The target is a bacterial DUF1272 domain-containing protein: MKKKISLQLLTQIGMLEIRPTCEHCNKALPYNSKEAMICTFECTFCKDCVDYVLQLVCPNCGGDFQPRPIRPSHLLSKYPVSAKTVYKPVNVEAHLKSINKT

The starting binder is an antibody Fv: VH: EVQLVQSGAEVKKPGSSVKVSCKASGGNFRKGHTSWVRQAPGQGLEWMGVIILNVDFINYAQKFQGRVTITADESTSTAYMELSSLRSEDTAVYYCARPEDGLTTTAYWGQGTLVTVSS VL: NFMLTQPHSVSESPGKTVTISCTRSSGDIDSDRVQWYQQRPGSAPTTVIYEGDKRFSGVPDRFSGSIDSSSNSASLTISGLKTEDEADYYCQSLDHSTRTHVFGGGTKLTVL

Modelled complex:
Amino acid sequence: MKKKISLQLLTQIGMLEIRPTCEHCNKALPYNSKEAMICTFECTFCKDCVDYVLQLVCPNCGGDFQPRPIRPSHLLSKYPVSAKTVYKPVNVEAHLKSINKT
Amino acid sequence: EVQLVQSGAEVKKPGSSVKVSCKASGGNFRKGHTSWVRQAPGQGLEWMGVIILNVDFINYAQKFQGRVTITADESTSTAYMELSSLRSEDTAVYYCARPEDGLTTTAYWGQGTLVTVSS
Amino acid sequence: NFMLTQPHSVSESPGKTVTISCTRSSGDIDSDRVQWYQQRPGSAPTTVIYEGDKRFSGVPDRFSGSIDSSSNSASLTISGLKTEDEADYYCQSLDHSTRTHVFGGGTKLTVL
């Protein structure tokens, strides 16, 4: 292997990654947010972006979205939210055009 | 808790325009949507359009496309709806609506603005 | 693009249960994007149910929402009817293809 994976890192890879912000608009989406939406690869957007920007289609994988489940708060010390912010605003015209091809 | 205060009732002539204001207090004005809904006398609710500053999104119902303009002024926390080329069938109560903080669902409604279009 | 069809009126006696339907004409009903509003005469609407089955803050637990995918419909159920429940009720959902919202035609509930 080109590098060794620690047991703690491997444990985090095997569970839902809770990303703290919307990829498009950068809105905060804390672990208990009721507006966080995820695709099958856990790309994370707020519901307003999903409804009004993305037309329900993930710009990264082309799949759908589901509400992000809320991790019980007592598990956050052992299984914290991701520190990584993803800010990758979507080219909306290109995205909507790609959806309409089918 | 969010309060929405709309501008007062207006009487307009056919062919003119009206601009209704909706001032929000409380909540995060930039990160929530503002929707506009109207109700003609004795009729149901009719969605007109929405603005969301945080995602640079504005959209209108097809029926109003070309006649309605929705804007917002973040510095005053005020949204506006302007309807042009007024007709008697545009007589209605016009509502603004905004979500609860942390939700995207409409939660708070303005008191309504009666617009009467008559010759 | 789609319509939401509600009965024009329903009536029932105090203490009984009423169900108001909201049927989507085309495309699958989106259980996470259906709202219900109550409007008393002369008043602005108020939110009762959001996201298909969630009660808005302060709404009594005798109000409930449900989705039936087989009939492509949403329902608002009010148990233990009170005279104060007499109002117009509207469903609403997002049309994701146009990114616009659609209201149902409204249902007048009479409590006799």

The site comprises the target's helical residues Lys47, Asp48, Cys49, Asp51, Tyr52 and Val53, together with loop residues including Cys25, Lys27, Glu35, Gln55 and Leu56. Binder residues are marked HC (heavy chain) or LC (light chain), and unmarked residues belong to the target. Numbering is sequential along each chain, not by an antibody scheme.

All structures and binding effects here are computed, not measured. Each variant is made from, and compared with, the best design so far, called the parent.

## HC F57L with LC D32Y

Problem: HC Phe57 rests against Tyr52, and LC Asp32 has a backbone hydrogen bond with Lys47. What do HC F57L and LC D32Y do together?

Solution: They are predicted to destabilize the complex greatly. No reliable binding geometry emerges, so contacts cannot show which substitution is responsible.

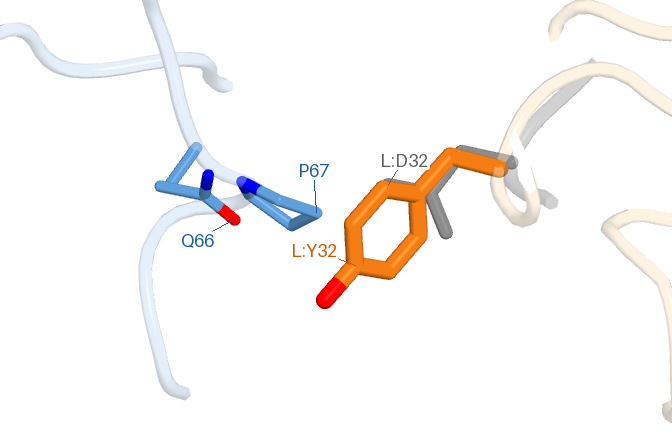
LC D32Y is shown near Gln66 and Pro67, with the old side chain gray, the new one orange and target residues blue. The close-ups each come from a single predicted structure, whose polar contacts are dashed; a bond that most other predictions lack is treated as absent in the text.

## HC N54D with HC T104Y

Problem: HC Asn54 touches Cys25, while HC Thr104 sits against Glu35, Lys47 and Asp48. How does a variant with HC N54D and T104Y fare?

Solution: Strong destabilization is predicted, and the binder cannot be placed with confidence. Tyrosine may be too bulky, or the added negative charge may suit this acidic site poorly.

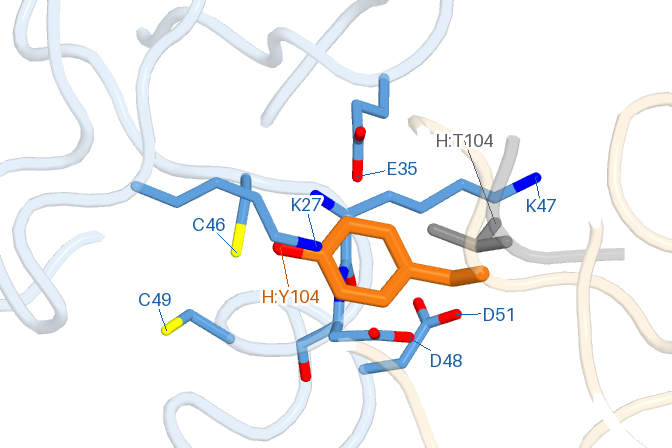
HC T104Y is laid onto the parent's pose, near Glu35, Lys47, Asp48 and Asp51.

## HC V55I

Problem: HC Val55, in CDR-H2, contacts Cys25, Cys49 and Val53. What follows when HC V55I adds a carbon?

Solution: The substitution is predicted to stabilize the complex, and this variant becomes the parent. Isoleucine keeps Cys25 and Val53 and touches Asp48 in place of Cys49. It probably fills this largely nonpolar patch more fully.

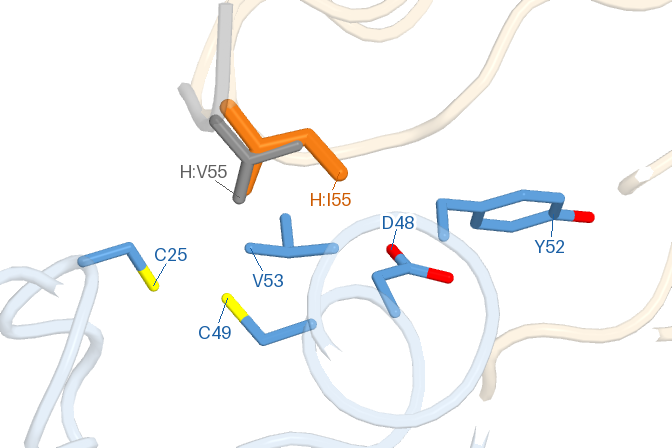
HC V55I is shown with Cys25, Asp48, Cys49, Tyr52 and Val53.

## HC F57L with LC R33G

Problem: HC Phe57 lies against Tyr52, and LC Arg33 forms a salt bridge with Asp51 while touching the like-charged Lys47. What is the effect of HC F57L with LC R33G?

Solution: The pair is predicted to destabilize the complex. HC Leu57 still reaches Tyr52, but LC Gly33 makes no lasting contact. Losing the Asp51 bridge plausibly outweighs gains elsewhere, such as a bridge from HC Lys31 to Glu35, though either substitution could contribute.

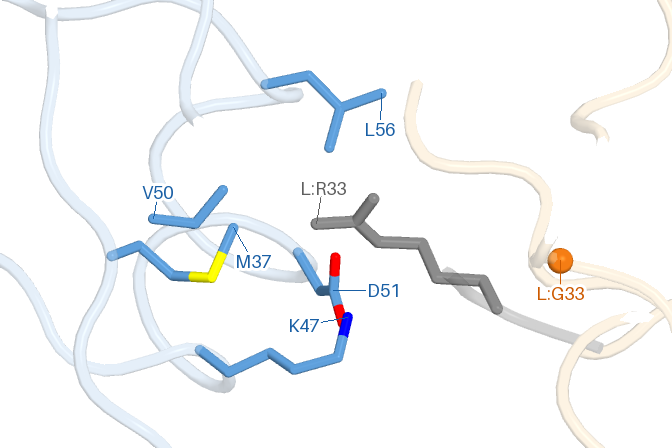
LC R33G is shown with Lys47, Val50 and Asp51.

## HC G102A with LC D32Y

Problem: HC Gly102 grazes Lys34 and Glu35, and LC Asp32 has its backbone hydrogen bond with Lys47. How does the complex respond to HC G102A with LC D32Y?

Solution: It is predicted to be much less stable, with no dependable pose. Both variants containing LC D32Y behave this way, which casts suspicion on that tyrosine without isolating it.

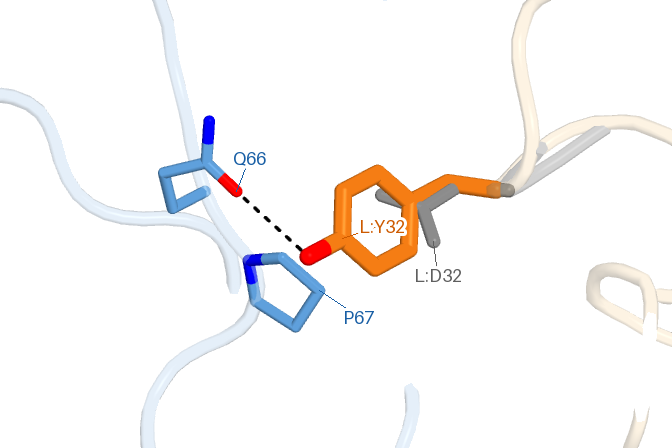
LC D32Y appears beside Gln66 and Pro67.

## HC T104R

Problem: HC Thr104, in CDR-H3, lies among Glu35, Lys47 and Asp48. What does a positive charge do here, through HC T104R?

Solution: This substitution alone is predicted to destabilize the complex severely, leaving the binder's position uncertain. Despite the nearby acids, arginine may be too long for the space or be repelled by Lys47.

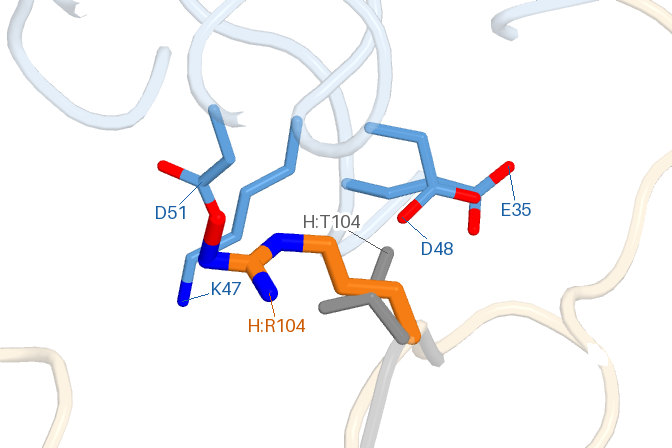
HC T104R is shown with Glu35, Lys47, Asp48 and Asp51.

## LC D32L with LC H96W

Problem: LC Asp32 and LC His96 have backbone hydrogen bonds with Lys47 and Gln55 respectively, and the histidine also touches Leu56. What comes of the more hydrophobic LC D32L and H96W?

Solution: The prediction is a less stable complex. Both bonds persist, leucine reaches Pro67 and tryptophan adds packing against Gln55, while HC Thr104 loses Lys47. Removing a negative charge near Lys47 may cost more than the extra packing returns.

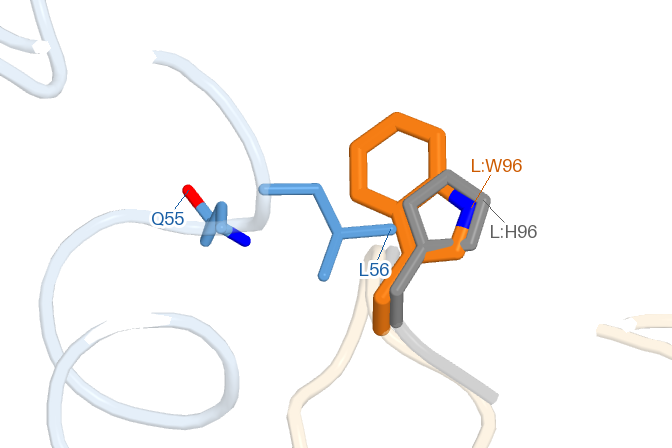
LC H96W appears with Gln55 and Leu56.

## LC E51A

Problem: LC Glu51, in CDR-L2, forms a salt bridge with Lys47. What happens with LC E51A?

Solution: The substitution is predicted to destabilize the complex. Alanine hardly reaches Lys47, and a new hydrogen bond from LC Tyr50 to Lys34 apparently does not make up for the lost charge pair.

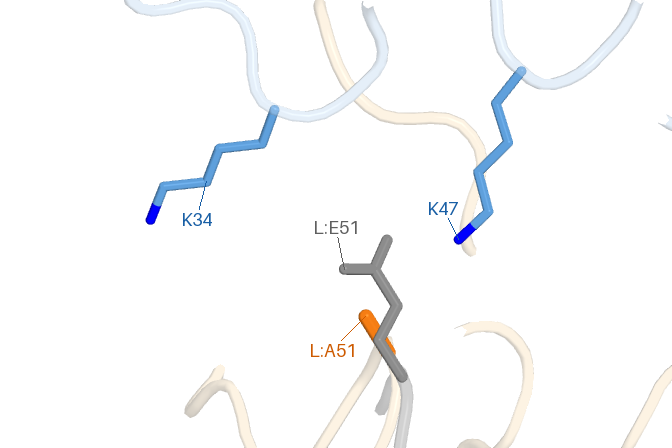
LC E51A is shown with Lys34 and Lys47.

## HC A107R with LC V34L

Problem: Neither HC Ala107 in CDR-H3 nor LC Val34 in CDR-L1 is in sustained contact with the target. What do HC A107R and LC V34L change?

Solution: Together they are predicted to stabilize the complex, and both pass into the parent. Neither new residue engages the target, so contacts do not explain the gain. An indirect effect on loop shape is possible.

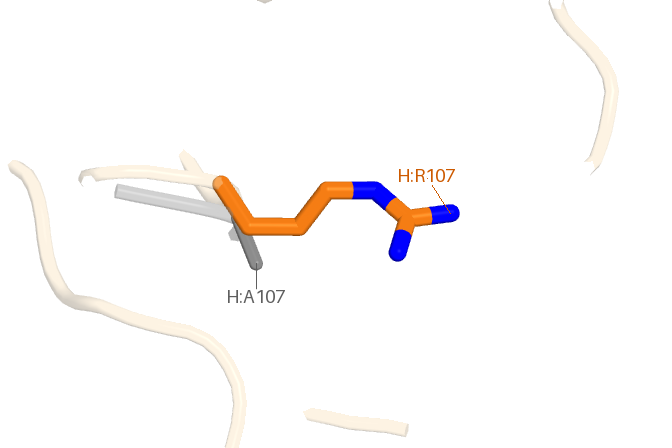
HC A107R is shown with no target residue close enough to draw.

## LC R33V

Problem: LC Arg33, in CDR-L1, pairs with Asp51 but also lies against the positive Lys47. How does the uncharged LC R33V compare?

Solution: Destabilization is predicted. Valine only brushes those residues, and the bridge from LC Glu51 to Lys47 disappears, although LC His96 gains a hydrogen bond to Asp51. Arginine's reach and salt bridge seem worth more than any repulsion costs.

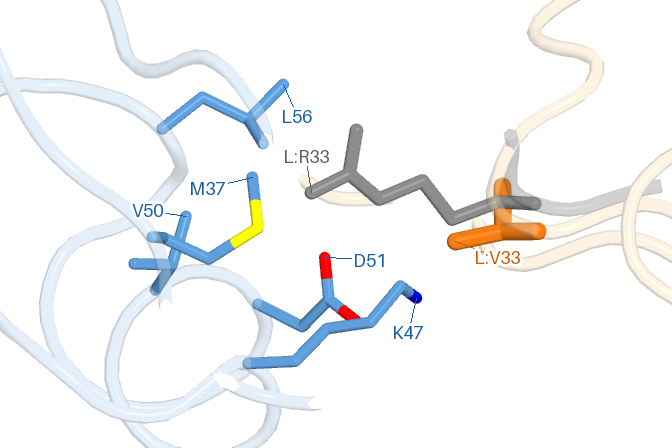
LC R33V appears with Lys47, Val50 and Asp51.

## HC T104K with LC R99A

Problem: In this parent HC Thr104 touches Lys47 and Asp48, while LC Arg99 lies against Tyr52 and Gln55 and hydrogen-bonds to the Tyr52 backbone. What results from HC T104K with LC R99A?

Solution: The variant is predicted to destabilize the complex sharply, and no trustworthy pose is found. Lysine may share arginine's difficulty at HC position 104, and alanine cannot supply the side-chain bond to Tyr52. Their separate costs are unknown.

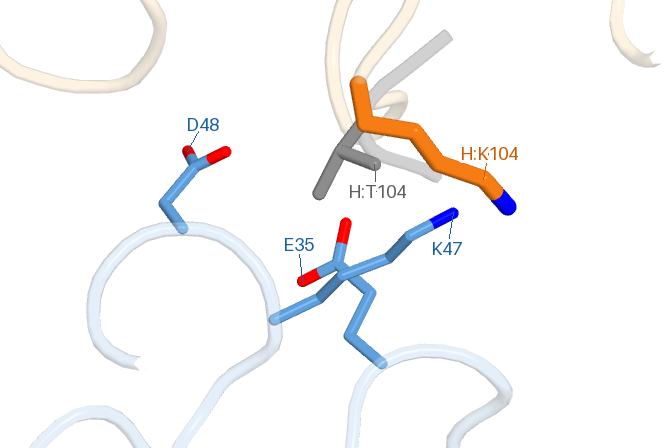
HC T104K is shown with Glu35, Lys47 and Asp48.

## HC G102N with HC L103V

Problem: In CDR-H3, HC Gly102 skims Lys34 and Glu35, and HC Leu103 rests on Lys34. How do HC G102N and L103V fare?

Solution: A large loss of stability is predicted. Yet asparagine forms hydrogen bonds along Asn32, Ser33, Lys34 and Glu35, and valine keeps Lys34, so the contacts do not account for it. The loop may need glycine's flexibility, which would also fit the variant containing HC G102A.

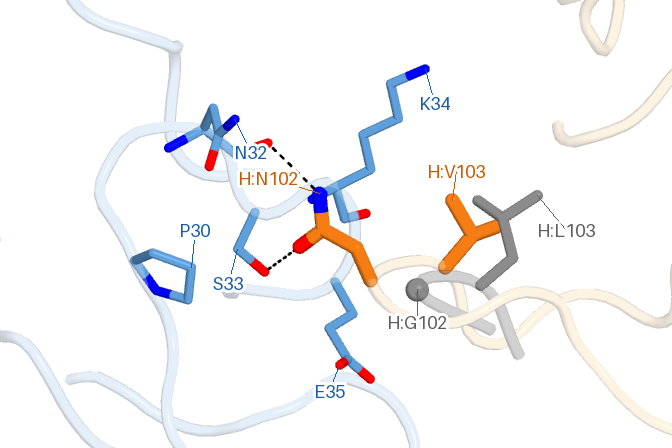
HC G102N and L103V appear with Asn32, Ser33, Lys34 and Glu35.

## HC T104H with LC H96I

Problem: HC Thr104 contacts Lys47 and Asp48, while LC His96 touches Asp51 and Leu56 and has a backbone hydrogen bond with Gln55. What do HC T104H and LC H96I do?

Solution: They are predicted to destabilize the complex. HC His104 touches only Lys47, and HC Ile55 loses contact with Tyr52. LC Ile96 keeps the old contacts and adds packing against Gln55, but a nonpolar group may be a poor neighbor for Asp51. Neither substitution can be singled out.

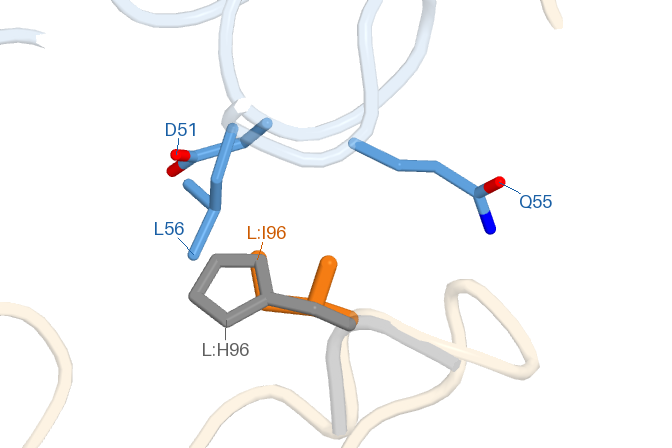
LC H96I is shown with Asp51, Gln55 and Leu56.

## HC I52Y

Problem: HC Ile52, in CDR-H2, sits against Asp48 and Tyr52. What is the effect of an aromatic ring here, through HC I52Y?

Solution: The modelled complex is destabilized. The new tyrosine keeps Asp48 but loses the target's Tyr52, and its neighbors shift: HC Lys31 leaves Lys27, and HC Ile55 trades Asp48 for His24. The ring probably fits less well than the compact isoleucine.

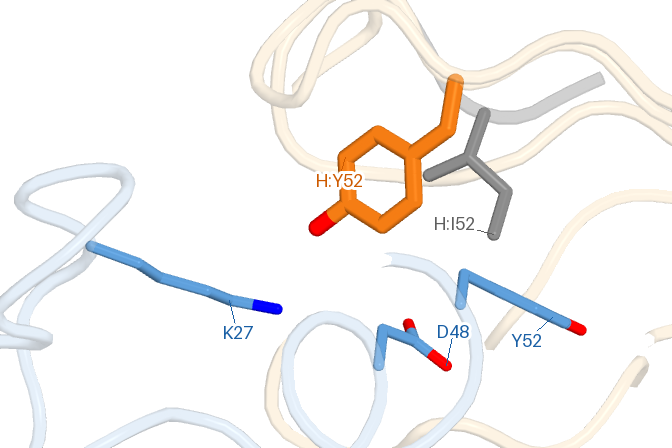
HC I52Y appears with the target's Lys27, Asp48 and Tyr52.

## HC K31E with HC T104H

Problem: HC Lys31, in CDR-H1, lies against Lys27, and HC Thr104 against Lys47 and Asp48. What happens when HC K31E accompanies T104H?

Solution: The pair is predicted to stabilize the complex greatly, and this variant becomes the parent. HC Glu31 stays against Lys27, while HC His104 touches Glu35 and Lys47 and makes side-chain and backbone hydrogen bonds with Glu35. HC Gly102 gains a backbone bond to Lys27, though LC Glu51 loses its Lys47 bridge.

Charge reversal probably relieves repulsion from Lys27 and may help CDR-H3 settle against Glu35. Because HC T104H also occurs in a destabilizing variant, any benefit from histidine appears to depend on the substitution beside it.

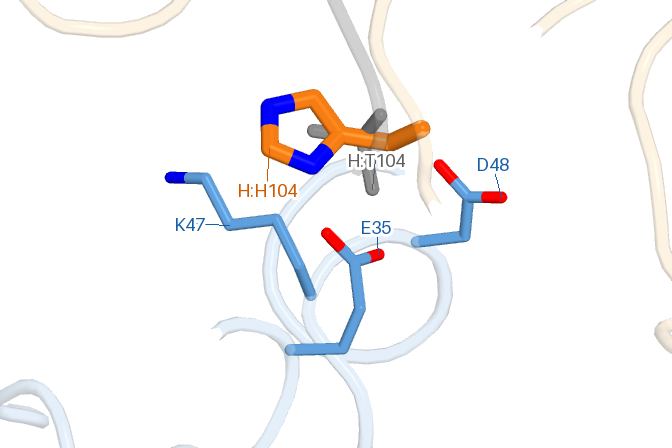
HC T104H is shown with Glu35, Lys47 and Asp48.

## HC I52Y with HC I55N

Problem: HC Ile52 touches Asp48 and Tyr52, and HC Ile55 now spans Cys25, Asp48, Cys49, Tyr52 and Val53. How do the more polar HC I52Y and I55N compare?

Solution: Lower stability is predicted. Tyrosine retains only Asp48, and asparagine only Cys49 and Val53. Thinner nonpolar packing is a likely cause, but HC I52Y is unfavorable alone, so asparagine's share is unclear.

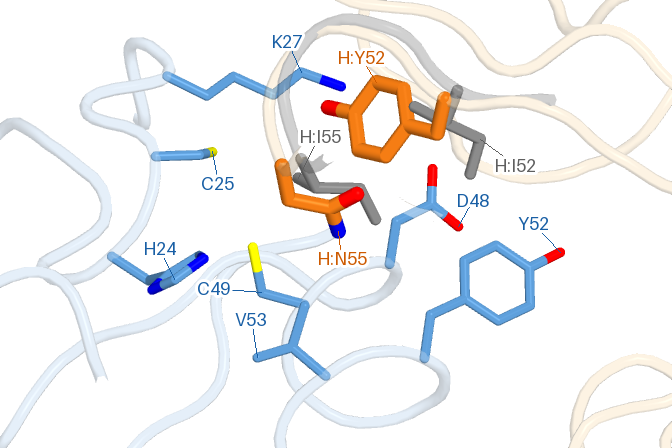
HC I55N and I52Y appear with Cys25, Asp48, Cys49, Tyr52 and Val53.

## HC E31G with HC H104N

Problem: HC Glu31 touches Lys27, and HC His104 bonds to Glu35 while resting on Lys47. What follows from HC E31G with H104N?

Solution: These substitutions are predicted to destabilize the complex. Glycine makes a backbone hydrogen bond with Lys27, and asparagine keeps Lys47 but bonds to Asp48 and Asp51 instead of Glu35. Losing the Glu35 contact, the acid beside Lys27, or both may be responsible.

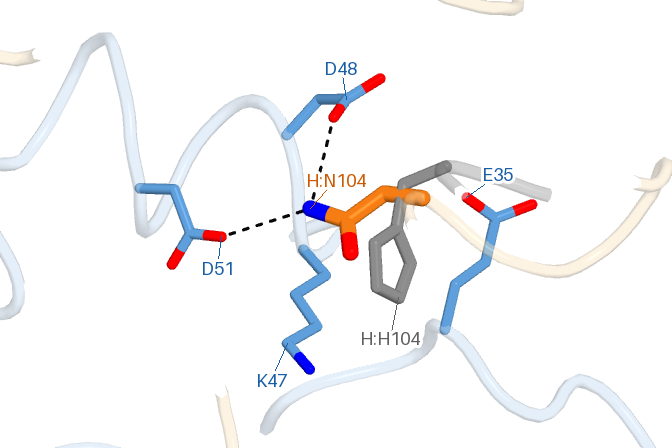
HC H104N is shown with Glu35, Lys47, Asp48 and Asp51.

## LC R33K with LC H101Y

Problem: LC Arg33 now forms salt bridges with Asp48 and Asp51, and both it and LC His101 hydrogen-bond to Tyr52. What do LC R33K and H101Y do?

Solution: They are predicted to destabilize the complex strongly. Lysine keeps only the Asp51 bridge, and the new tyrosine scarcely meets Tyr52. Charge alone probably cannot replace arginine's broad hydrogen-bonding group, though the lost histidine bond may matter too.

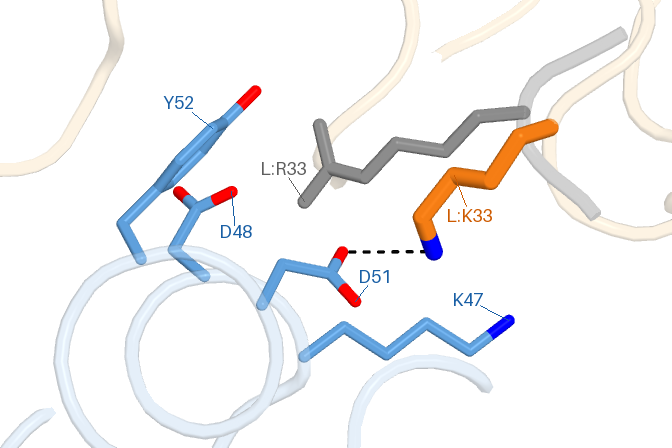
LC R33K appears with Lys47, Asp48, Asp51 and Tyr52.

## The resulting design

The best design overall carries HC K31E, V55I, T104H and A107R with LC V34L, and is predicted to form a far more stable complex than the starting binder.

Its sequence is: VH: EVQLVQSGAEVKKPGSSVKVSCKASGGNFREGHTSWVRQAPGQGLEWMGVIILNIDFINYAQKFQGRVTITADESTSTAYMELSSLRSEDTAVYYCARPEDGLHTTRYWGQGTLVTVSS VL: NFMLTQPHSVSESPGKTVTISCTRSSGDIDSDRLQWYQQRPGSAPTTVIYEGDKRFSGVPDRFSGSIDSSSNSASLTISGLKTEDEADYYCQSLDHSTRTHVFGGGTKLTVL

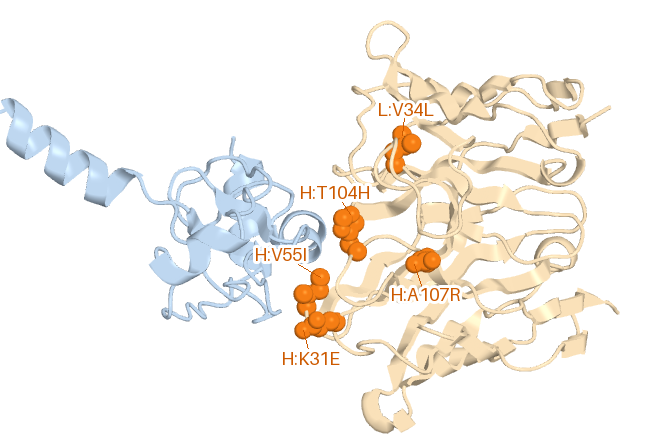
The whole final complex is shown with the target pale blue, the binder pale orange and side chains that differ from the start as orange spheres.

## What this target wants

Around Cys25, Tyr52 and Val53, the predictions favor nonpolar packing from HC Ile52 and HC Ile55, alongside HC Phe57. At Asp48 and Asp51 they favor the long, positive LC Arg33. The best model also holds Tyr52 through hydrogen bonds from LC Arg33, LC Arg99 and LC His101, with LC His96 at Gln55 and Leu56 and a light-chain acid paired with Lys47.

Toward Lys27 and Glu35, they favor the acidic HC Glu31 combined with the hydrogen-bonding HC His104. HC Arg107 and LC Leu34 are favored as a pair without steady target contact.

The predictions argue against arginine at HC 104, tyrosine at HC 52, and trimming LC Arg33 or LC Glu51 where they form salt bridges. On the weaker evidence of paired substitutions, they also disfavor lysine or tyrosine at HC 104, bulky uncharged residues at LC 32, and replacing HC Gly102. Fit and well-placed charge appear to matter more than simply adding contacts.